# Reshaping a minibinder against a bacterial histidine phosphatase family protein

The target is a bacterial protein of the histidine phosphatase family, and the binder is a helical miniprotein of 63 residues.

Target: MGSARPEPPDLPLPSKPSPARLLLVRHGQSTWNREHRIQGQLDPPLSEQGRRQARQVGRRLAHHRFAGFYTSDLERAEQTAQLIGEATGSSPFPRAGLREIYLGDWEGLNTEELAQRFPEAWARWMEEPSWDVVPGGEGAVPFESRVNAELDSILARHEHGDVLVVTHGGVIQVALHRVVGRPNHGLFPFRIENASISVIEKRNGRFVVSGVNDTSHLEAGSE

Starting design: MSRESYKLMLYLAREAADKGLSDEEARKFMEKYLSEEDEKIFEKFKGYTITQIINKFELILFI

The predicted pose of the binder on its target:
Amino acid sequence: MGSARPEPPDLPLPSKPSPARLLLVRHGQSTWNREHRIQGQLDPPLSEQGRRQARQVGRRLAHHRFAGFYTSDLERAEQTAQLIGEATGSSPFPRAGLREIYLGDWEGLNTEELAQRFPEAWARWMEEPSWDVVPGGEGAVPFESRVNAELDSILARHEHGDVLVVTHGGVIQVALHRVVGRPNHGLFPFRIENASISVIEKRNGRFVVSGVNDTSHLEAGSE
Amino acid sequence: MSRESYKLMLYLAREAADKGLSDEEARKFMEKYLSEEDEKIFEKFKGYTITQIINKFELILFI
Repeated sequence: MGSARPEPPDLPLPSKPSPARLLLVRHGQSTWNREHRIQGQLDPPLSEQGRRQARQVGRRLAHHRFAGFYTSDLERAEQTAQLIGEATGSSPFPRAGLREIYLGDWEGLNTEELAQRFPEAWARWMEEPSWDVVPGGEGAVPFESRVNAELDSILARHEHGDVLVVTHGGVIQVALHRVVGRPNHGLFPFRIENASISVIEKRNGRFVVSGVNDTSHLEAGSE
Repeated sequence: MSRESYKLMLYLAREAADKGLSDEEARKFMEKYLSEEDEKIFEKFKGYTITQIINKFELILFI
């Protein structure tokens, strides 16, 4: 018993199957994140910083084995997923259900343009944000419904193991909100930064949030 | 305005709101922690309530 642990008896102990884990990655910084323009389902690519962030995620995950690998089919998410896949030797499977909320007439605009072109909707947002004030937008309920349906479809395919999902800030908010219930916490109670990792586990039919906004890979690789 | 400046200002605005500061008190609080460069940028939001700053910057940063 001194310096080494004994081997267990030769009787096989069943190893506990690992829970299914959704590793939710927000895409790296896009060119419109940098320009402060509303993206929705329009299709700006990653900035140079966004590409570096995606590679940092890939290095963090290089030794992970994934039971599944999914991405939003919007360019900023697909580019993030491709760069992660290069580091992990995995290929992402695109899913339209993982797209960011559709933001209608606001898409492509910065906040000054929102105030000029949609002053009433912008004033309502500034006092109390709601997806339902966005002209021509998807709205909160349809957005939540399609995100939940897509995540349930992914979870139904993967009873165990790590499932990597590259997606958007709004989608990750929906996923986390579903686990914690329906509090009055506004639209962004979770800080979800570009290229962050958040983790939801499914254990014995229950969901647990086991990580929110992990950016440790971004700081460790700074130089 | 850099994203890092937006993040700092959002953090400070949320801290001021948590402290229950008035809009005027919140601006003085935030100015103590802003660089000269960020103070110049912050002048663009003169007349905003702390709630408006938070709601605008969350949209910019998190969507």

The binder leads with helix 4 and its C-terminal tail. L59 sits against the target's I38, W122 and W125, F62 against F188, R191 and I192, and the terminal I63 against E100, W131 and F188. Further up that helix, Q52, N55 and K56 gather around target M126. Helix 1 adds a second patch, with R3 on target N33, Y6 on H36 and K7 in a salt bridge with E193.

All structures and binding effects here are computed, and none has been tested experimentally. Each design is compared with the reference, the best design up to that point.

## 1. M1S and K56M

With M1S at the N-terminus and K56M in helix 4, the design is expected to be a stronger binder. K56 hydrogen-bonded to target T111 and lay against T111, W122 and M126. Methionine gives up that bond and the M126 contact but keeps the other packing, plausibly sparing the cost of tucking a charge beside a tryptophan. The hydrogen bond to target H36 passes from the M1 backbone to binder S2, and L59 gains contact with target W131. Neither substitution can take sole credit, and both carry forward into the new reference.

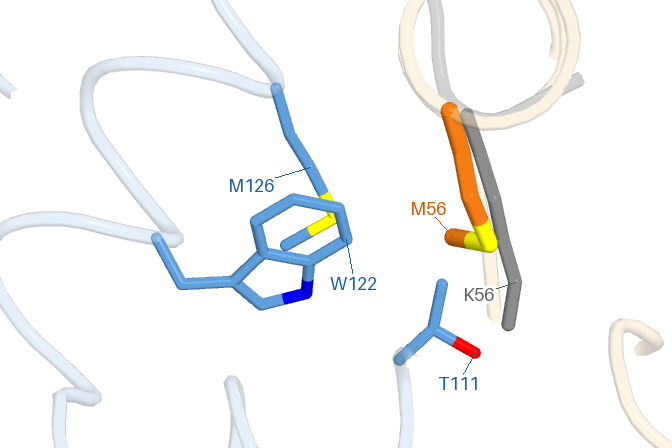
K56M beside target T111, W122 and M126, with the old side chain gray, the new one orange and target residues blue. The close-ups each come from a single predicted structure, whose polar contacts are dashed; some don't hold up in repeat predictions, and the text doesn't count them.

## 2. E58N and I63V

Combining E58N in helix 4 with I63V in the tail leaves predicted binding about the same. Asparagine rests on target F188 as glutamate did, so the charge seems dispensable. Valine, a carbon shorter than isoleucine, still reaches target E100, W131 and F188. The reference stays.

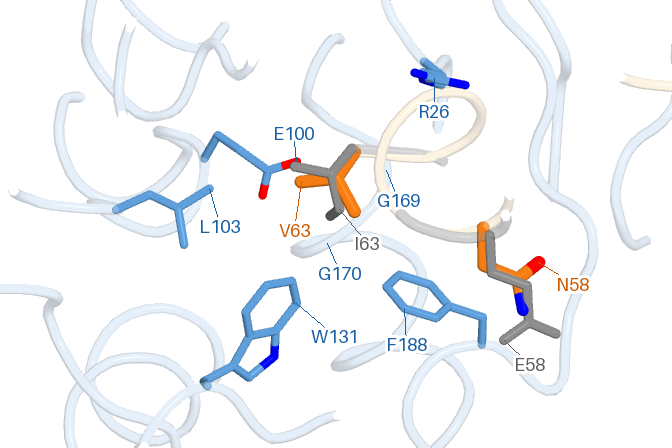
I63V and E58N, with target residues including E100, W131 and F188.

## 3. R3L and E58S

R3L in helix 1, together with E58S, makes little difference to the complex's predicted stability. R3 hydrogen-bonds to target N194 and the backbone of N33, but also brings its positive charge near R26. Leucine drops both the bonds and the repulsion, which may offset each other, and still packs on Q29 and H36. Serine maintains the contact with target F188. Neither substitution is kept.

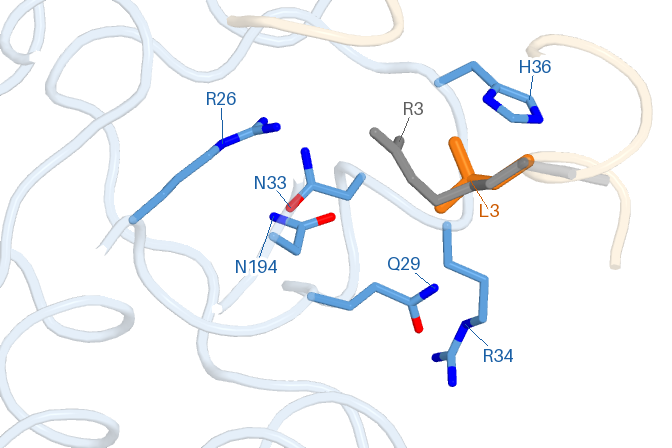
R3L among target R26, Q29, N33, H36 and N194.

## 4. S1D and I60V

The design carrying S1D and I60V is about as likely to bind as the reference, by the model. The N-terminal residue only grazes the target in either form. In helix 4, valine loosens the packing that I60 made on target H36 and T111, and binder Q52 loses its hydrogen bond to target E127. Neither interaction looks essential, and the reference is unchanged.

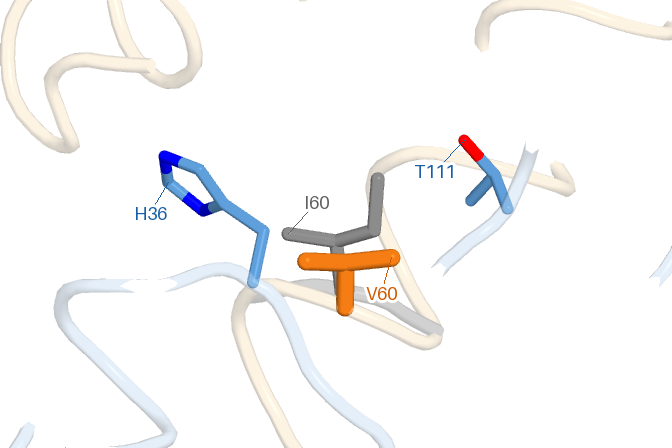
I60V next to target H36 and T111.

## 5. R3Y and E58N

Pairing R3Y with E58N gives a comparable predicted binder. Tyrosine preserves the packing on target H36 and a hydrogen bond to N194, while letting go of Q29 and N33 and removing the charge near R26. N58 again lies on target F188. Both positions appear accommodating, but neither change is adopted.

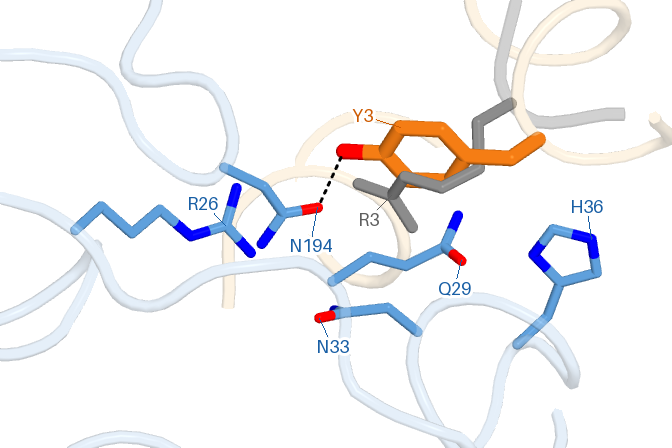
R3Y with target R26, Q29, N33, H36 and N194.

## 6. Q52Y and F62W

Q52Y and F62W, both in helix 4, are predicted to destabilize the complex severely. Y52 stays on target M126 and trades the hydrogen bond to E127 for one to W122. W62 keeps the phenylalanine's partners and extends to target E193. Meanwhile, binder Y48 comes off target M126 and L59 off W131, suggesting that the bulkier rings disturb how the helix seats. The pair is discarded.

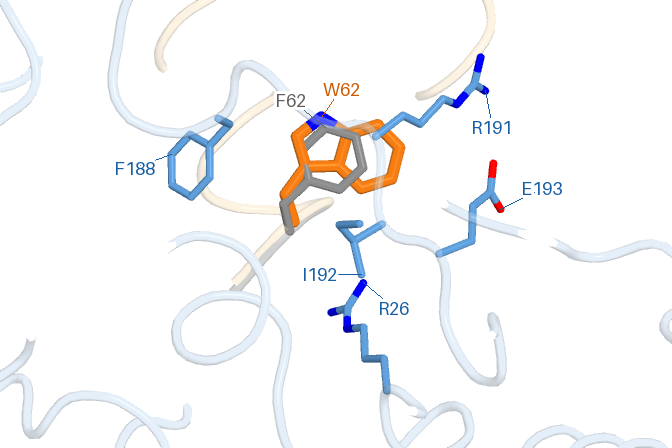
F62W against target F188, R191, I192 and E193.

## 7. E4R and M56V

With E4R in helix 1 and M56V in helix 4, expected binding strength is essentially unchanged. E4 lay near the like-charged target E223, but arginine finds no lasting partner in its place. Valine exchanges target T111 for M126 and remains on W122, so a shorter nonpolar side chain seems adequate here. The reference stands.

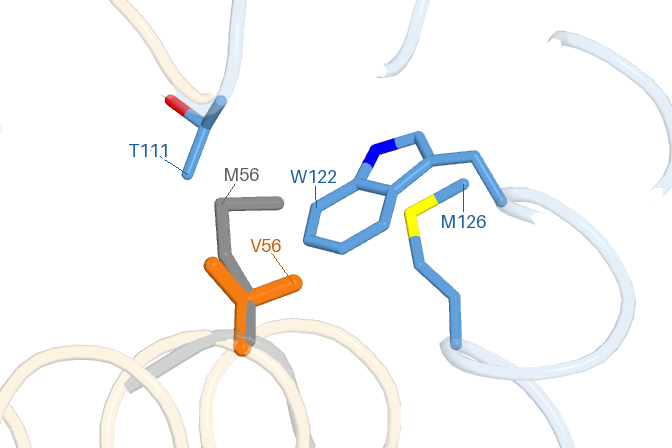
M56V beside target T111, W122 and M126.

## 8. K7E and E58F

K7E in helix 1 and E58F in helix 4 yield a much poorer predicted binder. In the reference, K7 forms salt bridges with target E193 and E223. Glutamate pairs with R191 instead, but brings negative charge toward that acidic patch, and binder R3 loses its bond to the target N33 backbone. F58 simply stays on target F188. The charge reversal is a plausible culprit, though the added ring cannot be excluded. Both are dropped.

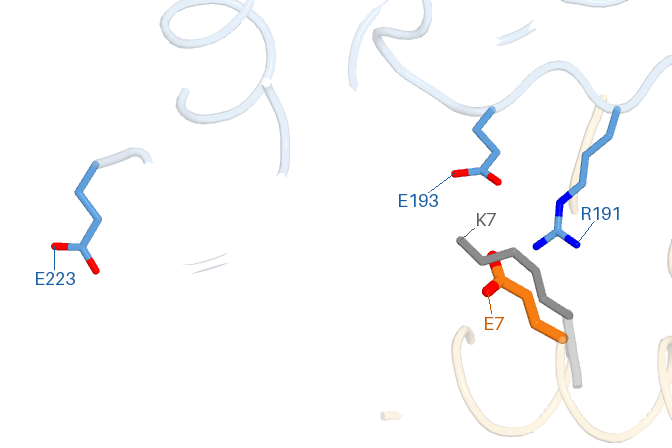
K7E near target R191, E193 and E223.

## 9. F45H and Q52K

F45H in helix 3, combined with Q52K, makes the design less likely to bind, by the model. Position 45 only brushes target T111 with either ring. K52 keeps the packing on target M126 but loses the hydrogen bond to E127, without forming a salt bridge. That bond also vanished in design 4 at no evident cost, so the contacts leave this decline unexplained. The reference is retained.

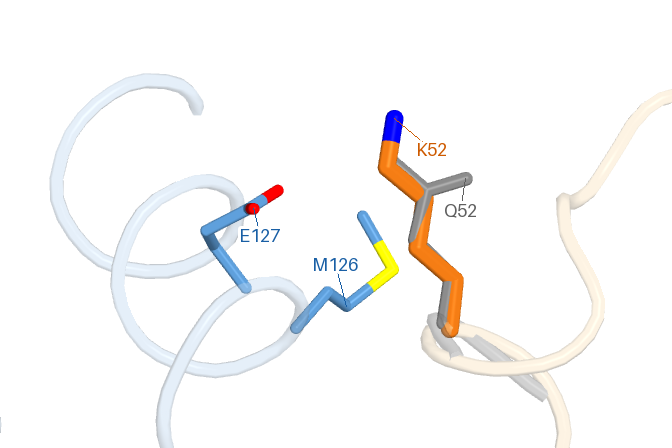
Q52K next to target M126 and E127.

## 10. K7E and I63L

When K7E accompanies I63L, the design is expected to be a far weaker binder. E7 has no stable partner, the lysine's salt bridges are gone, and binder R3 pulls away from target N33. L63 keeps the isoleucine's contacts and adds target L103. Two large declines now share K7E, which strengthens the suspicion against it without clearing leucine. Neither is carried forward.

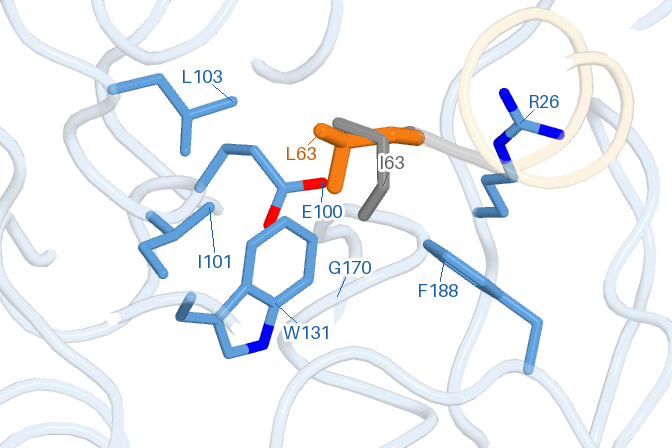
I63L among target E100, L103, W131 and F188.

## 11. Q52A and N55V

Q52A with N55V, a turn apart in helix 4, gives a much poorer predicted binder. The model cannot place it reliably, so its contacts cannot be read. In the reference, Q52 bonds to target E127, while N55 hydrogen-bonds to W125 and the M126 backbone and packs on M126 and P129. Removing both amides may undo this polar attachment, and valine also favors helices only weakly. The design is set aside.

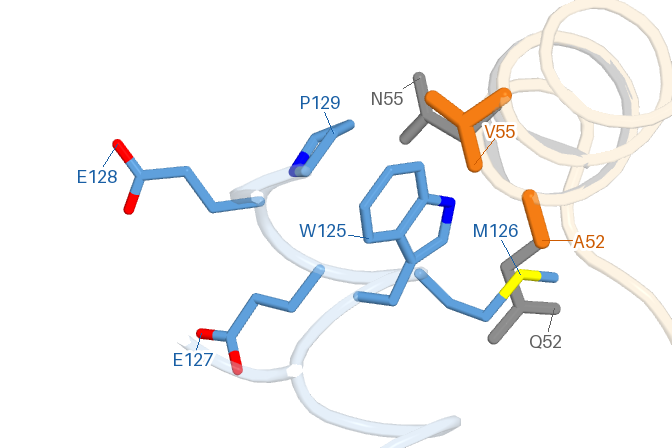
N55V and Q52A along the target stretch from W125 to P129.

## 12. T51Q and L61Y

The helix 4 substitutions T51Q and L61Y are predicted to destabilize the complex. T51 only skims target M126 and E127, and glutamine makes no persistent contact. Position 61 hydrogen-bonds to target R26 through its backbone, which tyrosine preserves. These small differences do not account for the loss, and the reference stays.

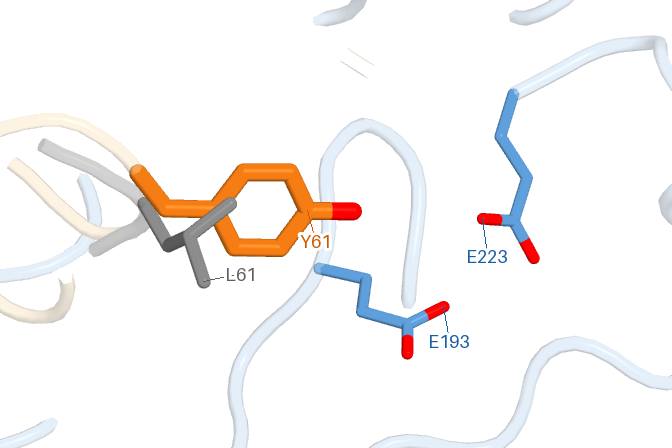
L61Y with target E193 and E223.

## 13. Q52Y and F62Y

With Q52Y and F62Y, the design is expected to be a weaker binder. Y52 stays on target M126 without bonding to E127, and binder Y48 again loses M126, perhaps crowded out by the new ring. Y62 retains target F188, R191 and I192 and adds a hydrogen bond to E193. The decline is milder than in design 6, which differs only at position 62, so tyrosine appears to fit there better than tryptophan. This pair is not kept.

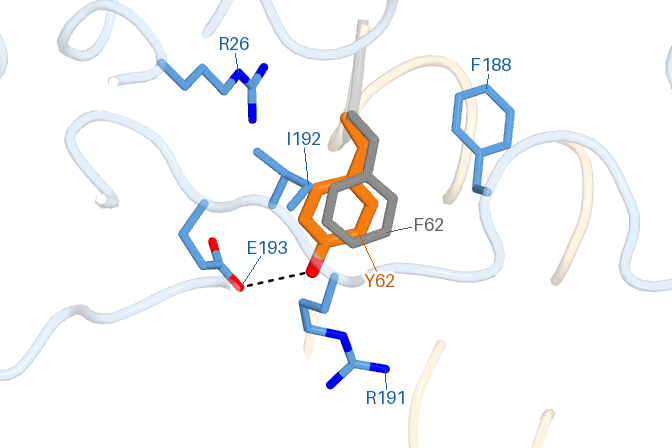
F62Y against target F188, R191, I192 and E193.

## 14. Y48H and M56A

Y48H, in the loop before helix 4, and M56A leave the design roughly as likely to bind, by the model. Histidine takes over the packing on target M126. Alanine loses target T111 but touches W122 and M126, much as valine did. Side-chain length seems to matter little at position 56. The reference is unchanged.

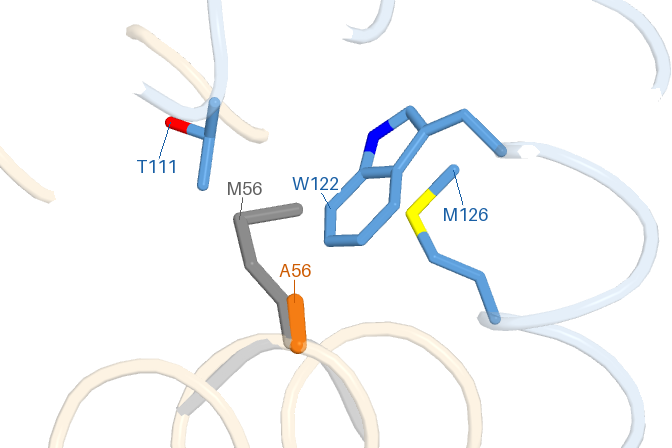
M56A beside target T111, W122 and M126.

## 15. S2D and E4Y

Introducing S2D and E4Y into helix 1 has no appreciable effect on predicted binding. Aspartate hydrogen-bonds to target H36, as serine did. Tyrosine removes the negative charge near target E223 but makes no regular contact, again suggesting that this repulsion is minor. Neither substitution is retained.

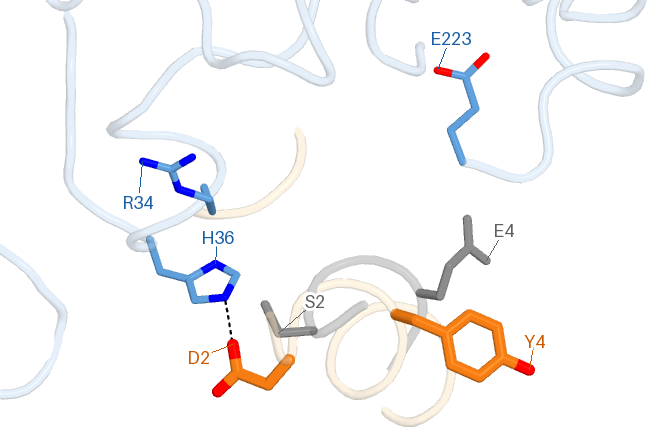
S2D and E4Y with target R34, H36 and E223.

## 16. K7L and I63F

K7L together with I63F produces a poorer predicted binder. Leucine abandons the salt bridges, and binder R3 leaves target N33 and pairs with E193. F63 adds packing on target I101 and L103 and a backbone hydrogen bond to R26, yet binder N55 loses its bond to target W125. The larger terminal residue may be shifting helix 4, although its effect cannot be separated from the loss of lysine. The reference holds.

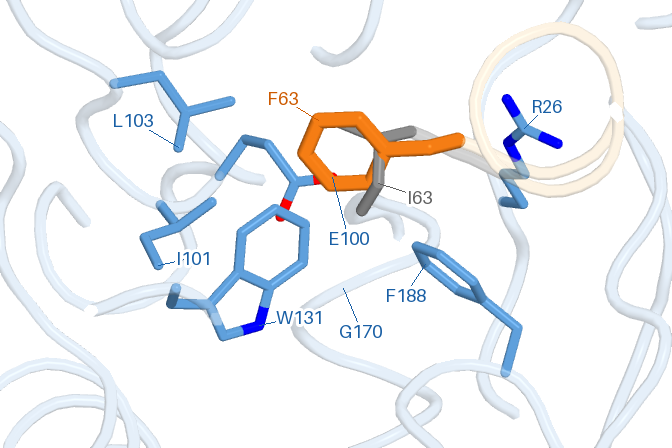
I63F among target R26, E100, I101, L103, W131 and F188.

## 17. F62Y and I63P

The adjacent substitutions F62Y and I63P make the design far less likely to bind, by the model. Y62 keeps the phenylalanine's packing and hydrogen-bonds to target E193. Proline stays on target F188 and gains a backbone bond to R26, but loses E100 and W131. Its ring restricts the backbone and removes the amide hydrogen, which may leave the tail poorly shaped for this site. The design is dropped.

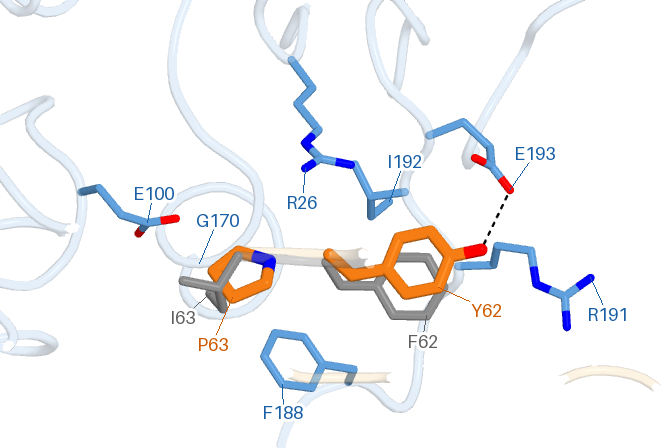
I63P and F62Y, with target residues including R26, E100, F188 and E193.

## 18. F62Y and I63T

F62Y paired with I63T is predicted to stabilize the complex. Y62 packs on target F188, R191 and I192, this time without bonding to E193. T63 keeps F188 and forms a backbone hydrogen bond to target Q39. Only position 63 differs from design 17, so threonine is clearly preferred to proline. Both give up E100 and W131, which points to backbone geometry or polarity as the likely distinction. The gain over the reference belongs to the pair, and both substitutions are kept.

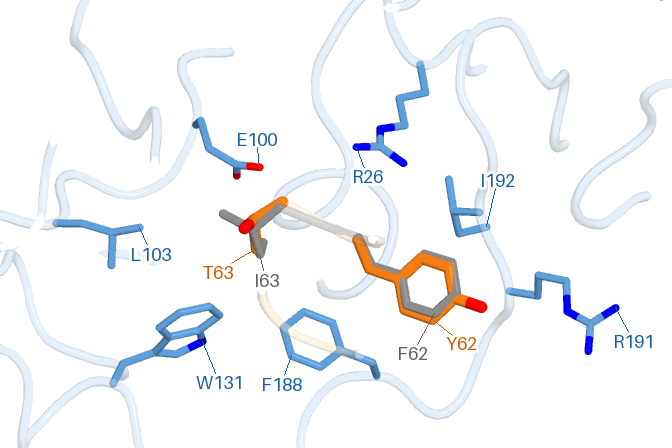
I63T and F62Y, with target residues including E100, W131, F188, R191 and I192.

## The resulting design

Design 18, carrying M1S, K56M, F62Y and I63T, is the best overall. It is a much better predicted binder than the starting design, with a confidently modeled interface.

Final design: SSRESYKLMLYLAREAADKGLSDEEARKFMEKYLSEEDEKIFEKFKGYTITQIINMFELILYT

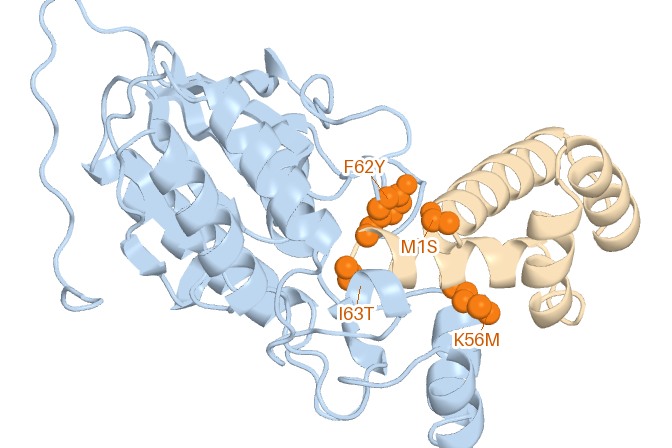
The final complex, with the target pale blue, the binder pale orange and side chains that differ from the start shown as orange spheres.

## What this target wants from a binder

The predictions favor a helix that seats nonpolar side chains on the target's tryptophan-rich surface. Binder L59, never varied, is central, touching target I38, W106, W122, W125 and W131. Beside it, methionine, valine and alanine all serve at position 56. The amides Q52 and N55 are best preserved around target M126, although every design that altered them carried two changes.

At the C-terminus, the favored combination is tyrosine at 62, against target F188, R191 and I192, followed by a small, beta-branched threonine. Valine at 63 is tolerated alongside F62. Tryptophan at 62 and proline at 63 are best avoided, and larger or differently branched residues at 63 add contacts without an evident predicted benefit.

Helix 1 leans on target H36 through S2, R3 and Y6, with considerable freedom at positions 1 to 4. Position 58 likewise accepts small polar residues. The predictions favor keeping lysine at 7 and especially avoiding glutamate, though this position never changed alone and its salt bridges are not evident in the final model. Across the interface, the model appears to reward a well-seated helix and tail more than added bulk.